# Nanobody design against a Bacteroidales S24/S26 peptidase domain protein

The target was a Peptidase S24/S26A/S26B/S26C domain-containing protein from unclassified Bacteroidales.

Target sequence: MDKIEVANDILLGSISEMLAEGREVKMTPKGSSMHPFIRGDVDIVTLARKDCIGTGDIVLARIGKRYVMHRIIRIDGDDVTLMGDGNTKGVEKCTTADICGTVISITTPSGKSRTPGKGRLWRALKPIRRYLLAIYRKIII

Starting nanobody, numbered sequentially rather than by an antibody scheme: EVQLVESGGGVVQPGGSLRLSCVASRISISFMEIAWYRQTPGNQRDWLATITPGGKQFYADSVKGRFTVSRDNAKNTVYLQMNSLRPEDTALYYCRDLYTDYWGQGTLVTVSS

Computed backbone of the complex, before any changes:
């Protein structure tokens, strides 16, 4: 089925091109890697290309042949380190050139929208993150 | 431009049932996250239910167990099945595409004793 459903590589390539043209793009991400802040297959994100990106921003990035939607946890010049909020280990390294766009809004199923936070507390809680995520995922199901 | 048209409203007795339809045009509902709302005079629109492109359903506590949202991609339509209707369910009912933020015109439901 060739639909505009989120998270296949062909669809993400089209989104990247729209963002490069300066368009705002909405999509429903897949997966759990941005739990608890973005629920895959549930929340709608709005992406836009921004001139200034920094630590704490949630971005769509091309990593090799795949795309990830993760939070910037470190940026040093052109070097960017990403980590999913729902991950307990592992990071992605890329450059600013690999950043396709930034999440500027998150819309829940009730139609309410919020600006994503920078995730300062969540990043500080990394040592106990696996336990917090286990509780969250058990309750959310 | 996306267009959404609601239908199926009417007058029903308490305890009765109605099925509302939200027909989309100019885009396939298979990509759309469609939400239902209702509005009484002088109040904000209240969220009721949402169905995602993948078919997940979400409900407000006030209607959980009585209302069911569903989709029929072949007819490009989202439905709201309303059971056990009460007089307080009387309202103008809207569907909304959460991607485009387009709202339908609304369909009136009256539950009269």

All structures and outcomes here were computed, and none was tested in the laboratory.

## CDR1 and CDR2 near the target's Val42

The first design, E33R in CDR1, scored above the starting nanobody and became the parent. Glu33 had simply rested against the target's Ile44. Arg33 kept that contact and added hydrogen bonds to the target's Thr28 and Val42 backbone. A longer side chain able to donate hydrogen bonds probably outweighed the packing that the binder's Thr50 and Leu98 lost with target Pro109.

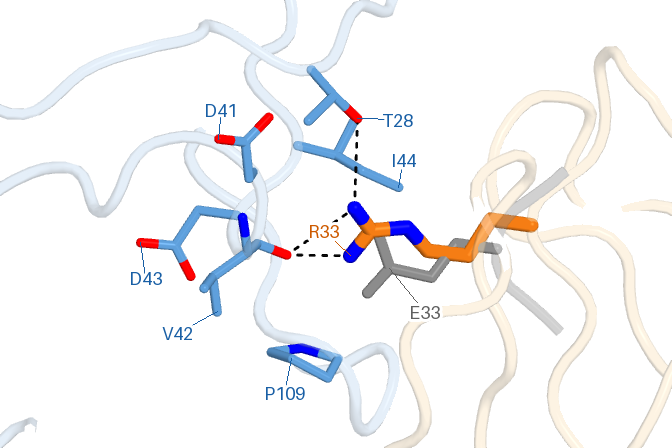
E33R is shown with the old side chain gray, the new one orange and target residues, including Thr28, Val42 and Ile44, blue. These views use one predicted model apiece and draw its polar contacts as dashes; the description keeps to bonds found in a majority of the models.

K56I in CDR2 scored below the parent. Lys56 had grazed the target's Asp41 and Val42, whereas isoleucine only brushed Asp41, and the binder's Trp47 lost its hydrogen bond to the target's Pro109 backbone. Removing a positive charge near Asp41 may have been the cost.

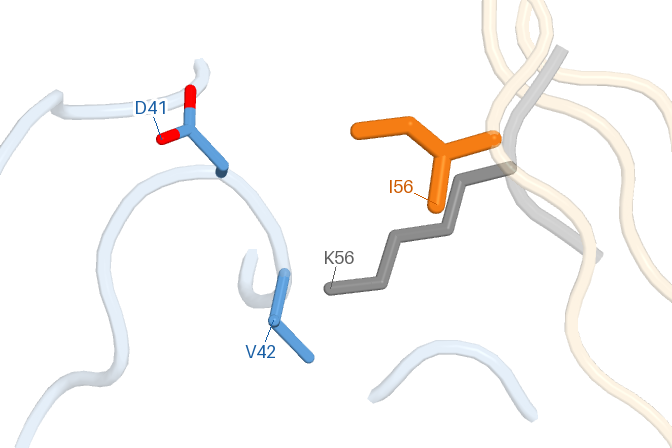
K56I is shown beside target Asp41 and Val42.

## CDR3 and position 58

With Y99L in CDR3, the design fell far below the parent. Tyr99 had lain against the target's Lys26, Met27 and Ile44 while hydrogen bonding to Thr28. The leucine design could not be placed reliably on the target, suggesting that a smaller aliphatic group could not replace the ring and its hydroxyl.

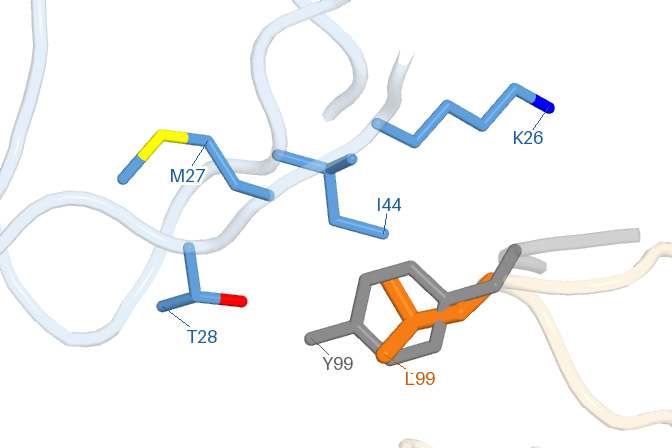
Y99L is shown among target Lys26, Met27, Thr28 and Ile44.

F58V in CDR2 also scored far below the parent. Phe58 had spanned Val42 and Pro109, nonpolar residues on two separate target loops. Valine was probably too short to bridge them, and no dependable binding arrangement emerged.

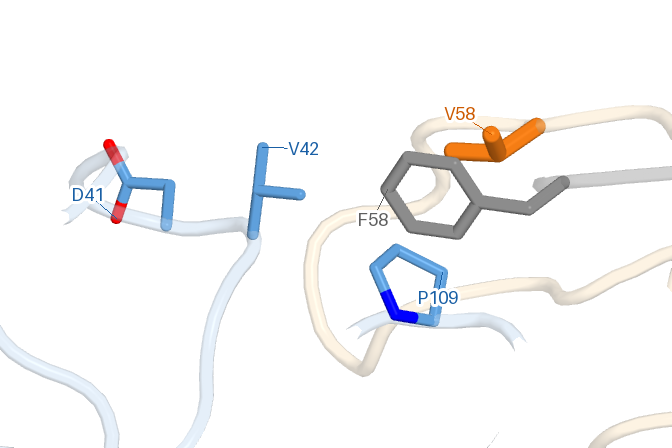
F58V appears with target Asp41, Val42 and Pro109.

The CDR3 substitution R96H was predicted to bind more weakly than the parent. Arg96 had only skimmed the target's Ser110 and Gly111, yet with histidine, which made no lasting contact, the nanobody shifted. Its Thr52 and Gly54 backbone gained hydrogen bonds to target Asp41, and its Lys56 settled against Val42. These gains apparently did not repay the framework's losses: hydrogen bonds from Tyr37 and Trp47 to the target backbone at Ser110 and Pro109, and Trp47's packing against Pro109.

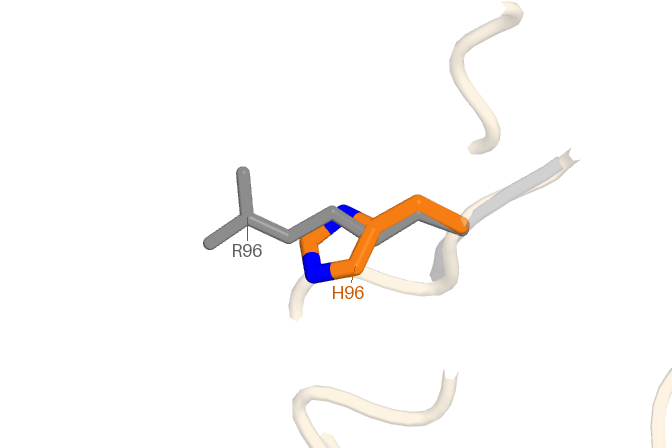
R96H is shown with the old binder laid onto the new pose and no target residue close enough to draw.

## Positions 52, 56 and 33

T52S in CDR2 scored above the parent and was carried forward alongside E33R. Neither threonine nor serine touched the target consistently, but the binder's Thr50 and Leu98 regained their packing against target Pro109. Any benefit of removing the methyl group was presumably indirect.

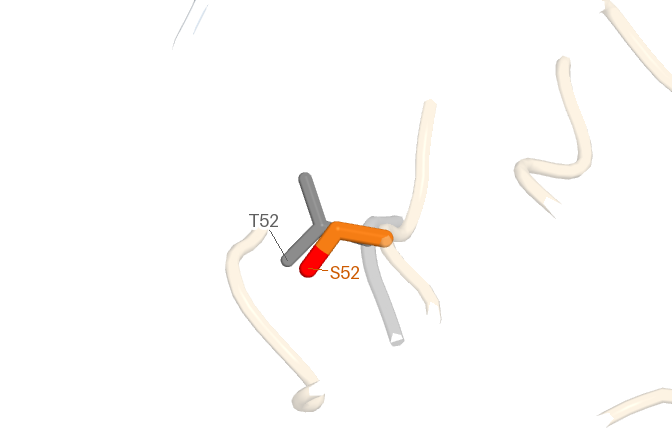
T52S is shown with no target residue near enough to draw.

K56G in CDR2 came out below this new parent. Glycine gave up the lysine's light contacts with target Asp41 and Val42. As with isoleucine, the lost charge offered a plausible reason, though extra loop flexibility may also have contributed.

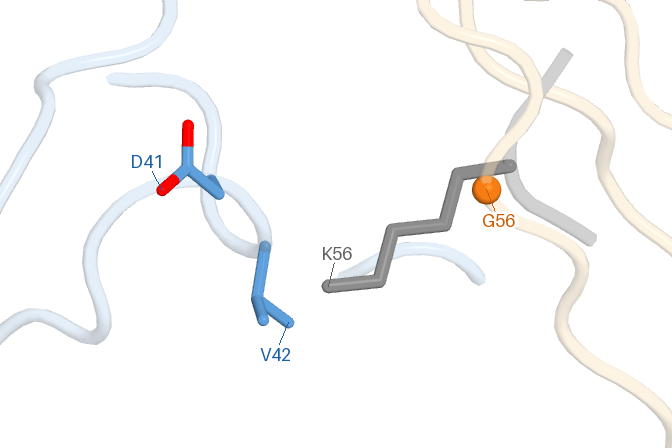
K56G appears next to target Asp41 and Val42.

R33M in CDR1 was predicted to bind far more weakly. The arginine's hydrogen bonds to target Thr28 and Val42 disappeared, as did its contact with Ile44, and the nanobody sat differently, with Met33 against target Leu11. The arginine's polar tip had likely helped fix the orientation.

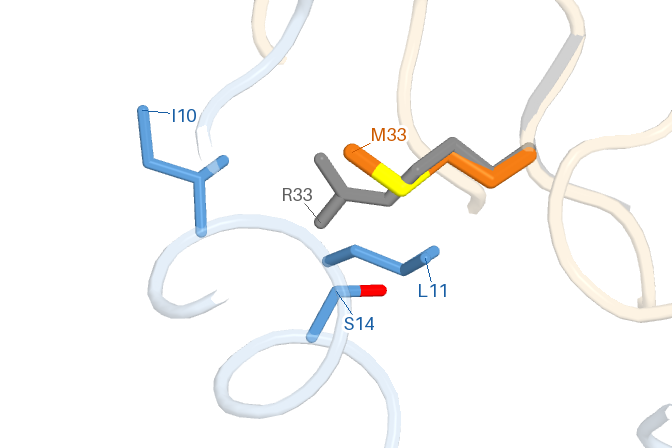
R33M is shown near target Ile10, Leu11 and Ser14, with the old binder laid onto the new pose.

## Around the target's Pro109 loop

T50Y in CDR2 scored far below the parent. Thr50 had both nestled against target Pro109 and hydrogen bonded to its backbone. The tyrosine design had no convincing placement, perhaps because the ring was too bulky and held its hydroxyl too far out.

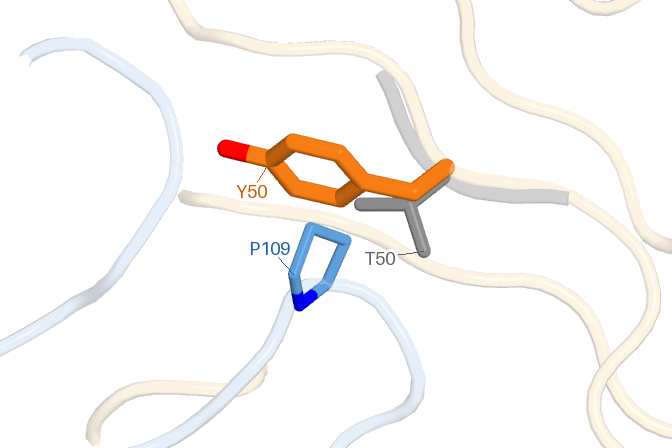
T50Y is shown at target Pro109, with the variant laid onto the earlier design's pose.

R96Y in CDR3 likewise landed far below the parent. Arginine's glancing contacts with target Ser110 and Gly111 did not explain why replacing it left the complex uncertain. Together with the histidine result, this hinted that Arg96 supported the binder's own shape.

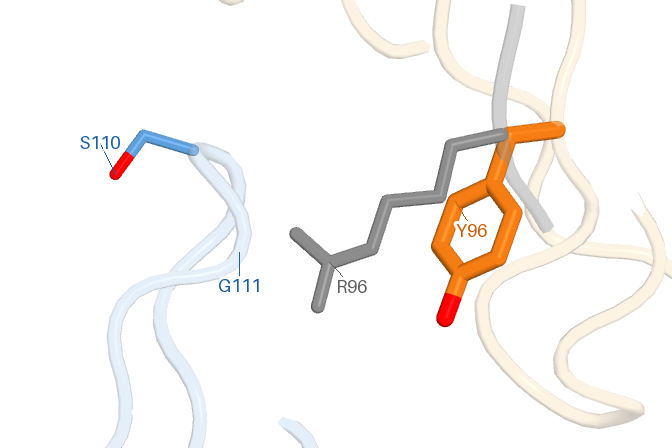
R96Y appears beside target Ser110 and Gly111.

For F58R in CDR2, predicted binding was much weaker. No trustworthy arrangement replaced the one in which phenylalanine covered target Val42 and Pro109. Arginine had ample reach, but its charged end probably suited this nonpolar patch poorly.

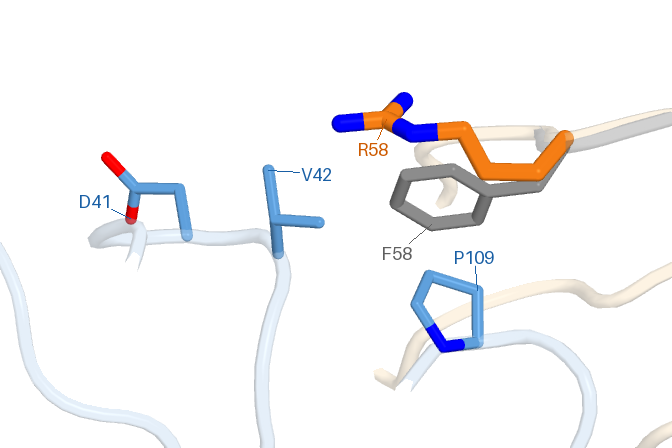
F58R is shown with target Asp41, Val42 and Pro109, the variant overlaid on the earlier design's pose.

F58N, at the same position, scored far below the parent too. The nanobody again lacked a clear position on the target. Short and polar, asparagine presumably offered Val42 and Pro109 little of the surface that the phenyl ring had supplied.

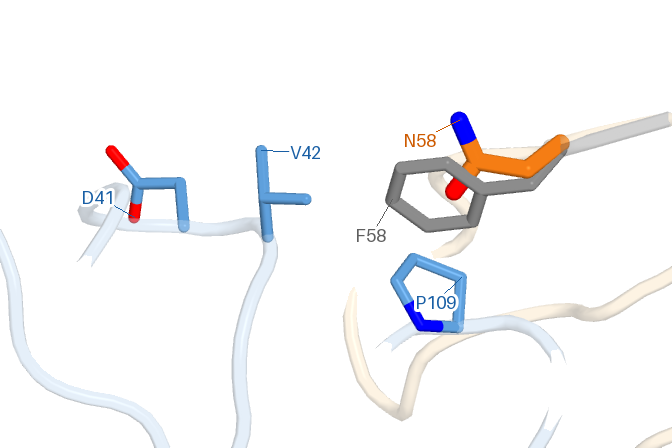
F58N appears with target Asp41, Val42 and Pro109, the variant overlaid on the earlier design's pose.

## The target's Lys26 strand and Val42 loop

D101Y in CDR3 put the design far below the parent. Asp101 had made only marginal contact with target Lys26, but with tyrosine the binding mode became uncertain. Opposite charges attract even without close contact, so the acid may have mattered more than its light touch implied.

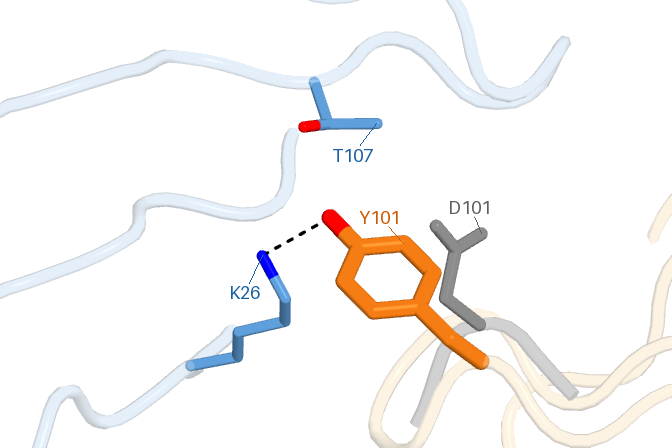
D101Y is shown near target Lys26 and Thr107.

F58Y in CDR2 scored below the parent. Tyrosine preserved the packing against target Val42 and Pro109, while the binder's Trp47 lost its hydrogen bond to the Pro109 backbone. Keeping a ring likely limited the damage, although the added hydroxyl may have been unwelcome in a nonpolar setting.

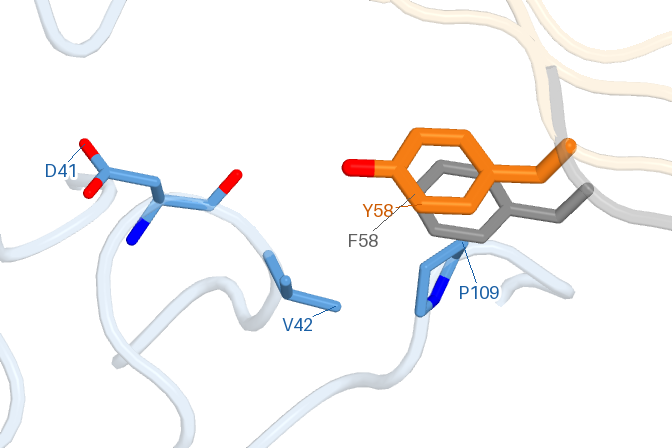
F58Y is shown alongside target Asp41, Val42 and Pro109.

Y99T in CDR3 was predicted to bind much more weakly than the parent. Tyrosine's contacts with target Lys26, Met27, Thr28 and Ile44 gave way to a complex that could not be modelled reliably. Threonine retained a hydroxyl and leucine had retained nonpolar bulk, so both probably lacked the ring's reach and breadth.

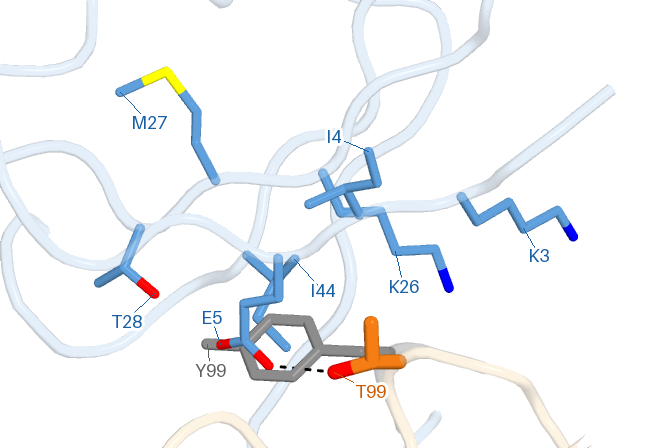
Y99T appears among target residues including Lys26, Met27, Thr28 and Ile44.

F58W in CDR2 was predicted to bind more tightly, and it joined E33R and T52S in the parent. Like phenylalanine, tryptophan lay across target Val42 and Pro109, and its larger ring system plausibly covered them better. The binder's Trp47 lost its hydrogen bond to Pro109 here as well, so that loss alone was unlikely to explain the F58Y or K56I results.

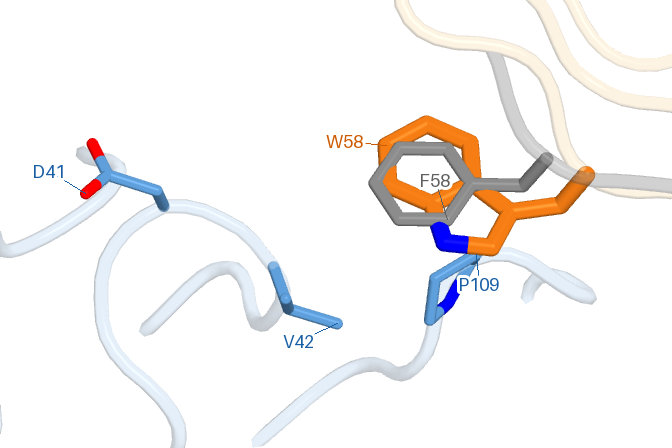
F58W is shown against target Asp41, Val42 and Pro109.

R33F in CDR1 scored far below that parent. Arg33 had touched target Ile44 and hydrogen bonded to the Val42 backbone, whereas phenylalanine pressed against Thr28, Val42 and Ile44 without that bond. The binder's Tyr99 gained a hydrogen bond from its backbone to target Lys26 but lost its packing with Met27, and binder Trp47 no longer rested on Pro109. As with methionine, nonpolar contact seemed a poor exchange for a hydrogen bond donor.

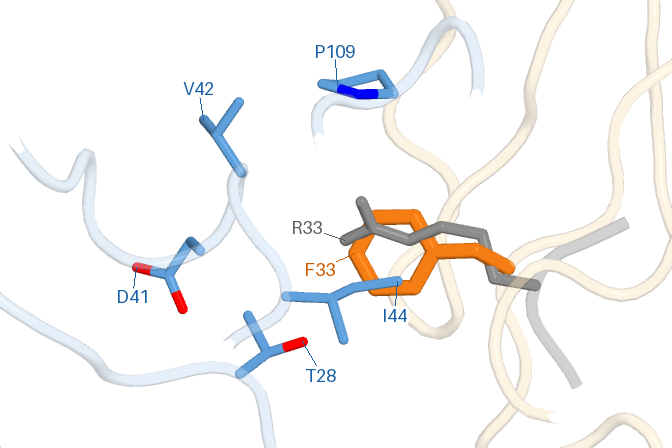
R33F appears with target residues including Thr28, Val42 and Ile44.

## The interface as a whole

The best design combined E33R, T52S and F58W. It scored far above the starting nanobody, and its interface was predicted with moderate confidence.

Final sequence: EVQLVESGGGVVQPGGSLRLSCVASRISISFMRIAWYRQTPGNQRDWLATISPGGKQWYADSVKGRFTVSRDNAKNTVYLQMNSLRPEDTALYYCRDLYTDYWGQGTLVTVSS

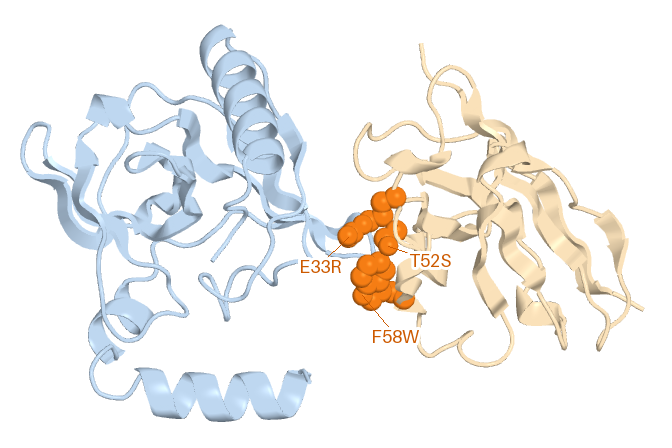
The whole final complex is shown with the target pale blue, the binder pale orange and the side chains that differ from the start as orange spheres.

The predictions favored an interface built on binder positions 33, 58 and 99. Position 33 called for arginine, a long hydrogen bond donor that reached the target's Val42 backbone while lying against Ile44. Position 58 needed a large, mostly nonpolar aromatic group across target Val42 and Pro109, with tryptophan the best of those tried. Position 99 favored tyrosine, which covered target Lys26, Met27 and Ile44 and hydrogen bonded to Thr28.

Around these, the target's loop from Pro109 to Gly111 was held by the binder's Tyr37 and Thr50, which hydrogen bonded to its backbone, and by packing from Trp47 and Leu98. Of those four, only Thr50 was varied. The predictions also favored keeping the binder's Asp101, which formed a salt bridge with target Lys26 in the final model, along with Lys56, Arg96 and the small Ser52, despite those three having little or no direct contact. They disfavored nonpolar residues at 33, small or charged residues or an added hydroxyl at 58, smaller side chains at 99, loss of the charge at 56, and aromatic rings at 50, 96 or 101.